Substitutions in a minibinder against a Flavobacterium DUF4377 protein

The target is a DUF4377 domain-containing protein from Flavobacterium.

Target sequence: MKIAPILMLFIFFSCSAQKTKKKDILTIPNAPEIVYEVGSDEKMFEGAIKIKFAKNSKEGFEAETKYLEYKYGIINVDWKPFGSDFYKIKGKQYNFIHIQVFDKEDKTKEDFKTIYFDITDWFGKQ

Starting minibinder sequence: GLSEEEVQKIADKAADRLRTAHKVKREFPDIEESNPDLPVDLEIKGNKVKMQPTAILDDDGRPKEITVKITVTDKNGKKTVYTLTYKEKSN

Folding the sequences together gives this model.
């Protein structure tokens, strides 16, 4: 009689898939020439949303608003800005936008968020 | 008017804004600084809300104590002032 033991060869795949930190690329229909590079985990400078291909400050600030509308809804209805903090460090420039976000079901309830933008490419251009 | 919970939430955010500003100043000494102490006006449920955060710093530039003054002006112009104080941990 024969029952051969099944040799279970456990090859440990150490799937150390090296996770290289990736930035997501976002385009928005209302800002078709603008590219947003969205960081994953960084909150302030390294993870700031980089706005690329705005021609000048006007277009760049419009792109910030279009991103916030894409994410949070209609300005002054679903969310509202209440301030910005501008930083310049080592040749890079940032805008920390503070927003008030209203609950979908009860507009008398709100939360507060800060959104971080890298504005280097366009800030100060006419 | 605003509820105590609503005022606390606004003050917590103002304190966080100020903590971030001082953290940036400590960690990036070359930075060209904005002024995060400027009062910010909000409108919440028909009330005007002004936030005025301030900090007392330790020798390392970390907040020891944060005070947030919240002024709520209702539709009739009546003002109510709240003062919230945060004692910070030394790190």
């Amino acid at each position: 009689m024969k029952i051969a033991p099944i040799l279970m060869l456990f090859i440990f795949f150490s799937c150390s898939a090296q996770k290289t930190k990736k930035k997501d690329i976002l385009t928005i229909p209302n800002a078709p020439e603008i590219v947003y590079e969205v960081g994953s985990d960084e909150k302030m400078f390294e993870g700031a949303i980089k706005i690329k291909f705005a021609k000048n400050s006007k277009e760049g600030f419009e792109a910030e608003t279009k991103y916030l509308e894409y994410k949070y809804g209609i300005i002054n209805v679903d969310w509202k800005p209440f301030g910005s903090d501008f930083y310049k460090i080592k040749g890079k420039q940032y805008n920390f936008i503070h927003i008030q976000v209203f609950d979908k079901e009860d507009k008398t309830k709100e939360d507060f968020k800060t959104i971080y933008f890298d504005i280097t490419d366009w800030f100060g251009k006419q | 008017g605003l509820s105590e919970e609503e005022v606390q939430k606004i003050a917590d955010k103002a304190a966080d804004r100020l903590r971030t500003a001082h953290k940036v100043k400590r960690e990036f000494p070359d930075i060209e600084e904005s002024n995060p102490d400027l009062p910010v006006d909000l409108e919440i449920k028909g009330n005007k809300v002004k936030m005025q955060p301030t900090a007392i710093l330790d020798d390392d530039g970390r907040p020891k104590e944060i005070t947030v003054k919240i002024t709520v002006t209702d539709k009739n112009g009546k003002k109510t002032v709240y003062t919230l104080t945060y004692k910070e941990k030394s790190n």

All structures and binding effects described here are predicted by computation, not measured in experiments.

1. Q: Binder loop residue I31 rests against the target's F45, Y87 and I89. What does I31V do?
A: It brings a large predicted gain, and this variant becomes the parent, the design on which further substitutions are made. V31 keeps Y87 and I89 but no longer reaches F45. A smaller side chain may let the loop settle more comfortably, though the contacts alone do not explain so large an effect.

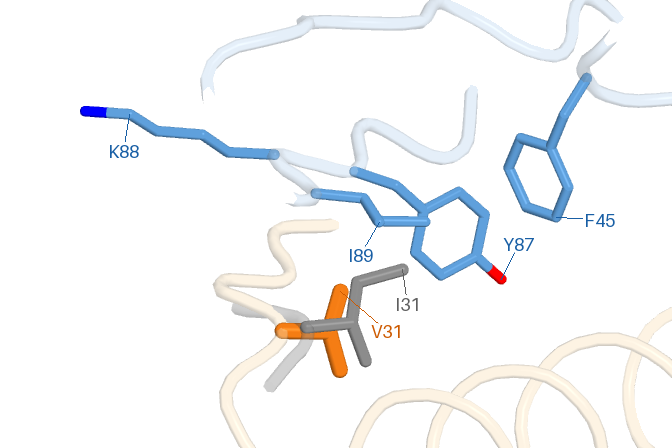
I31V with the old side chain in gray, the new one in orange and target residues F45, Y87, K88 and I89 in blue. The close-ups each come from a single predicted structure, whose polar contacts are dashed; the description keeps to bonds found in a majority of the models.

2. Q: In the same loop, E32 lies against the target's K88, and their backbones share a hydrogen bond. How does the charge reversal E32R fare?
A: Predicted binding is much weaker, so E32 stays. R32 retains the backbone bond but loses the packing, plausibly because arginine and lysine repel. Elsewhere, binder E43 gains a salt bridge to target K80, and binder R17 loses a hydrogen bond to target H98.

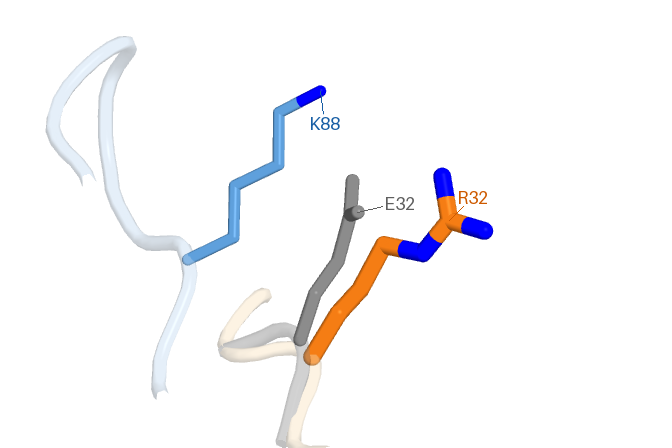
E32R beside target K88, with the old binder laid onto the new pose.

3. Q: On the binder's helix, K9 hydrogen-bonds to the backbone of target E110 and touches F112, while K13 touches target F82 and F112 and hydrogen-bonds to T114. What happens with K9E and K13I together?
A: The pair is predicted to be very damaging and is dropped. The binder cannot be placed reliably on the target, so its new contacts are unknown. A glutamate near the target's acidic E110 and D111 could be unfavorable, but this round does not separate the substitutions.

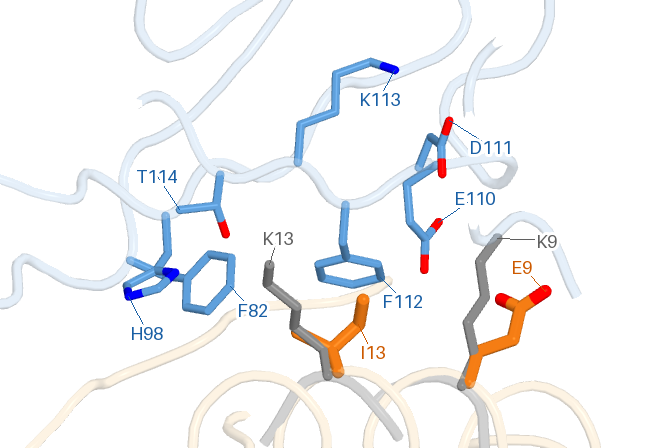
K9E and K13I with target residues including F82, E110, D111, F112 and T114.

4. Q: What if K9L alone replaces the lysine that meets target E110 and F112?
A: The modelled interaction gets much weaker, and the parent keeps K9. L9 only grazes those residues. Leucine's side chain cannot donate a hydrogen bond, which suggests that the site needs lysine's reach and charged tip.

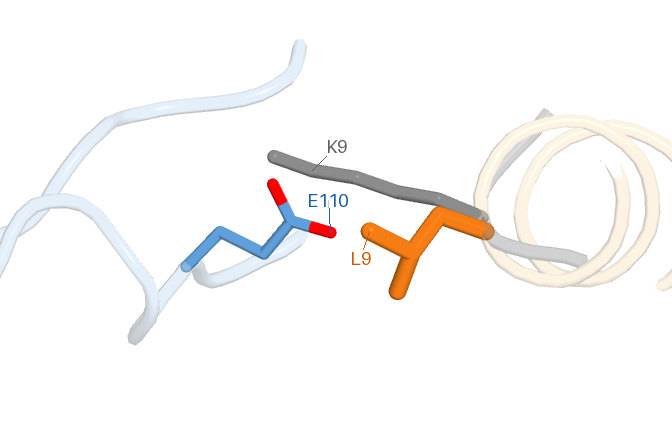
K9L near target E110, with the old binder superimposed on the new pose.

5. Q: Binder loop residue F28 sits against target F45 and I89, whereas L38, also in a loop, has no lasting contact with the target. What comes of F28L with L38F?
A: The result is a large predicted loss, and neither is kept. L28 still meets F45 and I89, F38 just brushes target D85, and binder T20 loses target F96. The altered shape at 28 or the added bulk at 38 could be responsible; the contacts do not settle which.

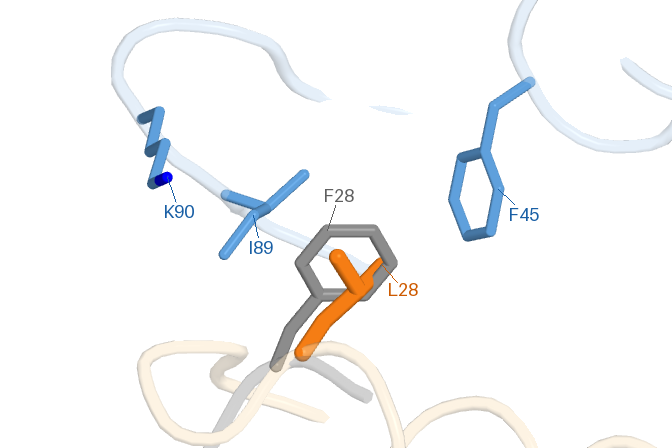
F28L with target F45, I89 and K90.

6. Q: The helix residue K13 lies along target F82 and F112 and hydrogen-bonds to T114. What is the effect of K13F?
A: Predicted binding is much stronger, and K13F joins I31V in the parent. F13 gives up the hydrogen bond and nestles among target F82, H98 and F112, an aromatic patch that probably suits a ring better than a charge. Binder K9 also gains a salt bridge to target D111, while binder R17 loses its hydrogen bond to H98 and binder M51 loses F82.

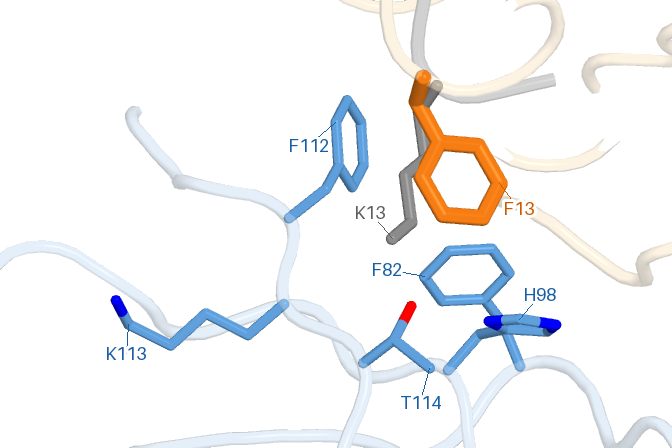
K13F among target F82, H98, F112, K113 and T114.

7. Q: How does F28H, which puts a smaller, more polar ring where the binder loop touches target F45 and I89, compare with the parent?
A: It is predicted to be tolerated, with no clear gain, so the parent stands. H28 touches I89 but not F45, and binder T20 loses target F96. Neither lost contact seems essential.

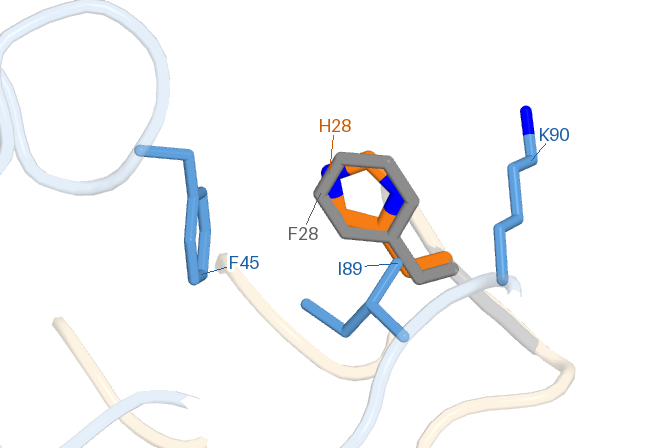
F28H beside target F45, I89 and K90.

8. Q: Binder F28 contacts target F45 and I89, and V31 contacts target Y87 and I89. What if both turn polar, through F28H and V31S?
A: Predicted binding is about the same, and the pair is not carried forward. H28 meets target I89 and K90, S31 keeps only I89, and binder V24 picks up I89 too. Taken with round 1, this suggests that small size matters more than hydrophobicity at 31.

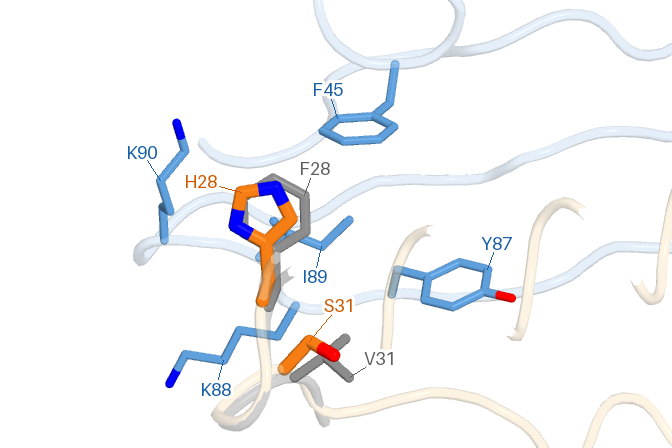
F28H and V31S with target F45, Y87, K88, I89 and K90.

9. Q: V24, late in the binder's helix, leans on target F45 and Y87. What does the extra carbon of V24I do?
A: The modelled interaction hardly changes in strength, so V24 remains. I24 additionally reaches target M44 and F96, and binder F28 gains target K90, but binder T20 loses F96 and binder K23 loses M44. The larger residue may simply take over its neighbors' packing.

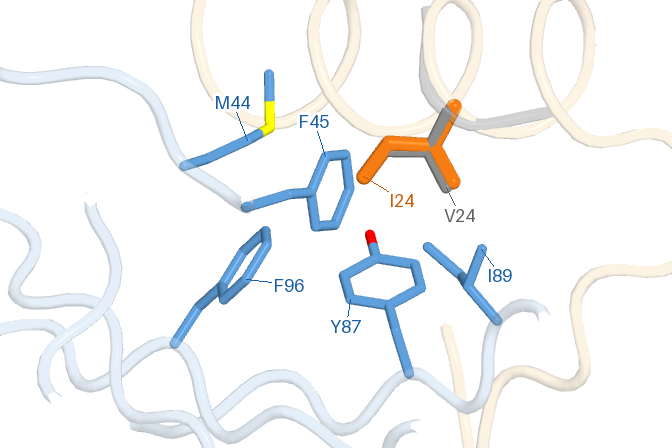
V24I among target M44, F45, Y87, I89 and F96.

10. Q: On the same helix, A21 makes only glancing contact with target Y87. How does the longer side chain of A21M fare?
A: It is expected neither to help nor to hurt, and is not adopted. M21 still only skims Y87, so the added length apparently finds no pocket to fill.

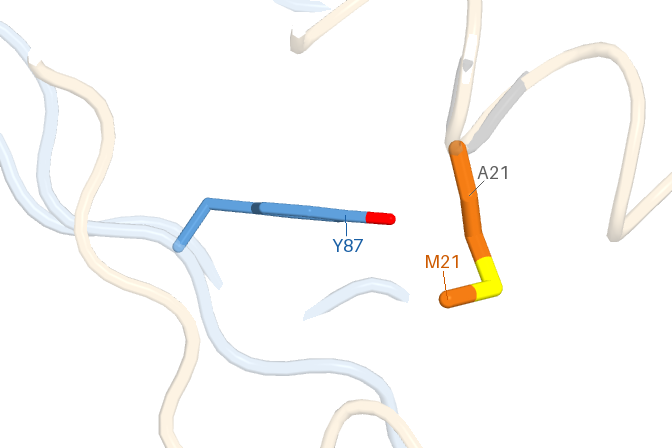
A21M next to target Y87.

11. Q: V40, on the binder's first strand, touches target F82, and loop residue F28 touches target F45 and I89. What follows from combining F28H and V40L?
A: The pair is predicted to be advantageous, and both enter the parent. L40 reaches target H98 as well as F82, while H28 holds F45 and I89. Binder S34 adds packing and a hydrogen bond to the backbone of target F86, binder V24 gains target M44, and binder T20 loses target F96. Since F28H alone makes little difference to the same parent, V40L is the likely source, perhaps by filling out the aromatic patch.

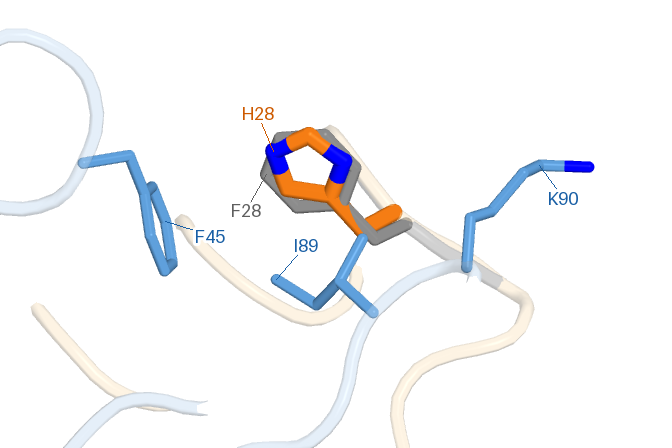
F28H with target residues F45, I89 and K90.

12. Q: The helix residue R17 forms a salt bridge with target D85 and lies against H98. What does R17N change?
A: It is expected to hurt badly, so R17 is retained. N17 hydrogen-bonds to H98, but the salt bridge is gone. Binder S34 also loses a hydrogen bond to target F86, while binder M51 regains target F82. A short, neutral amide probably cannot replace arginine's pairing with D85.

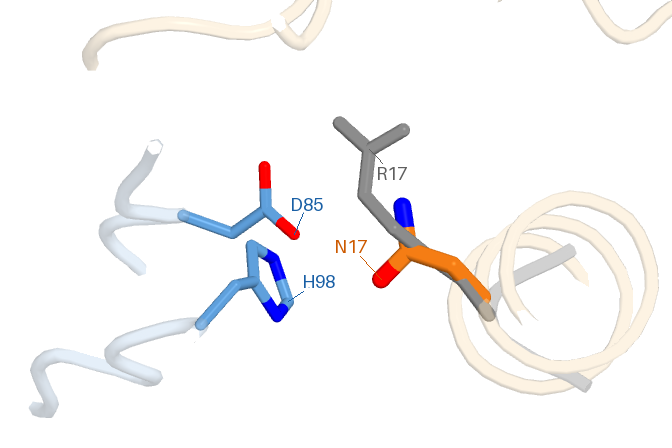
R17N with target D85 and H98.

13. Q: L42, on the binder's first strand, contacts target F82, Q100 and F112. How does L42M compare?
A: There is no clear predicted gain or loss, and the parent keeps leucine. M42 loses Q100 but stays on both phenylalanines, suggesting that hydrophobic cover of these rings is what counts.

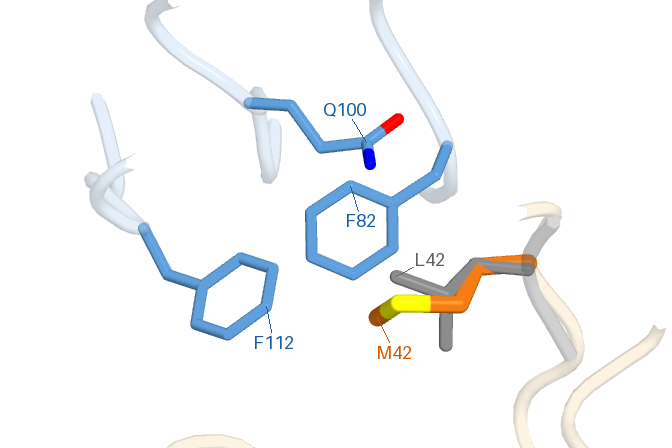
L42M beside target F82, Q100 and F112.

14. Q: Next along the strand, E43 uses its backbone to hydrogen-bond to target Q100. What happens when E43S removes its charge?
A: Predicted binding stays level, leaving the parent as it is. S43 makes the same backbone bond, which is probably why the side chain matters little.

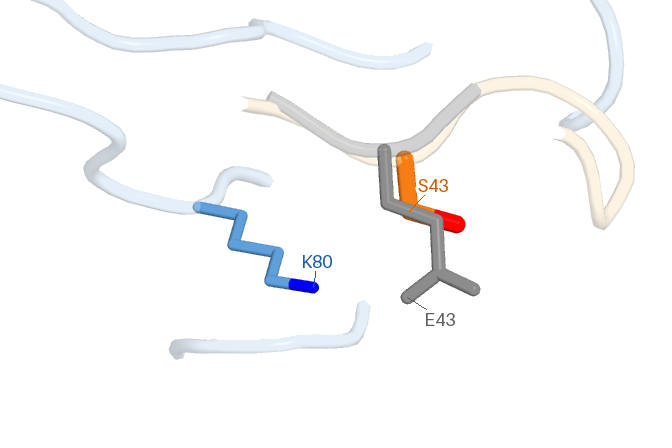
E43S near target K80.

15. Q: Binder loop residue K45 rests on target T108. What is the effect of K45T?
A: The substitution is predicted to be tolerated but is not taken up. T45 also rests on T108, so this contact appears to need neither length nor charge. Binder S34 stops packing against target F86 at no evident cost.

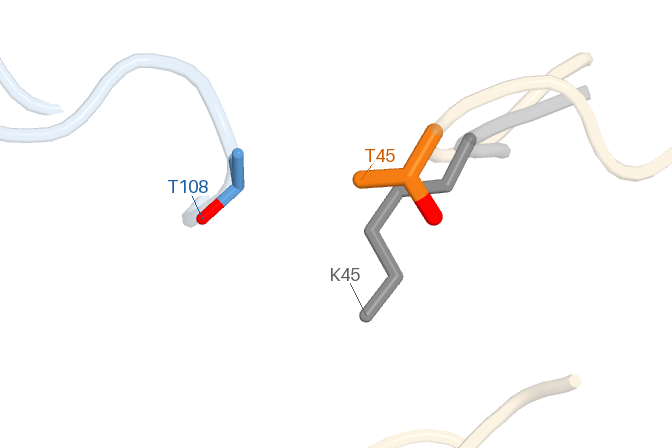
K45T beside target T108.

16. Q: N35, in a binder loop, lightly brushes target D85. What does N35H do?
A: The modelled interaction is about as strong as before, and N35 stays. H35 has no persistent target contact, and binder V24 loses target M44. Position 35 seems peripheral to the interface.

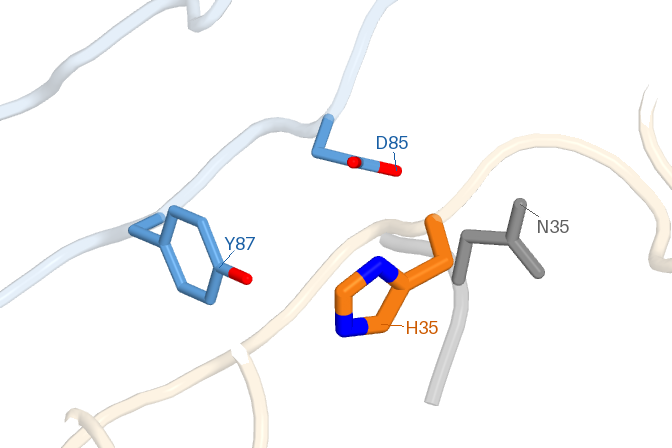
N35H with target D85 and Y87.

The best design overall is the parent from round 11, which carries K13F, F28H, I31V and V40L. Its predicted binding is much stronger than that of the starting design, and its interface is modelled with confidence.

Final sequence: GLSEEEVQKIADFAADRLRTAHKVKREHPDVEESNPDLPLDLEIKGNKVKMQPTAILDDDGRPKEITVKITVTDKNGKKTVYTLTYKEKSN

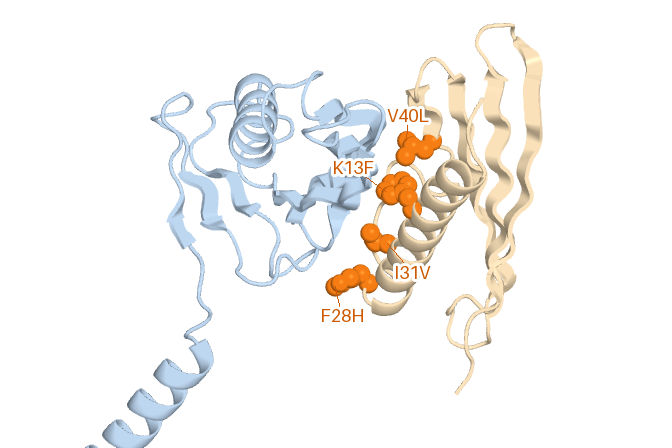
The whole final complex, with the target in pale blue, the binder in pale orange and side chains that differ from the start as orange spheres.

The predictions favor a binder that covers the target's F82, H98 and F112 with hydrophobic side chains: phenylalanine at 13, probably leucine at 40, and leucine or methionine at 42, alongside I10. Around that patch they favor long, positive residues, with binder K9 reaching target E110 and D111 and binder R17 pairing with target D85.

Against the target's F45, Y87 and I89, they favor a small residue such as valine at binder position 31, and accept valine or isoleucine at 24 and phenylalanine or histidine at 28. Binder E32 and S34 bond backbone to backbone with target K88 and F86, and glutamate is much preferred to arginine at 32. The substitutions tried at 21, 35, 43 and 45 make little predicted difference. The predictions argue against short or neutral replacements for K9 and R17, a positive charge at 32, and the pairs K9E with K13I and F28L with L38F.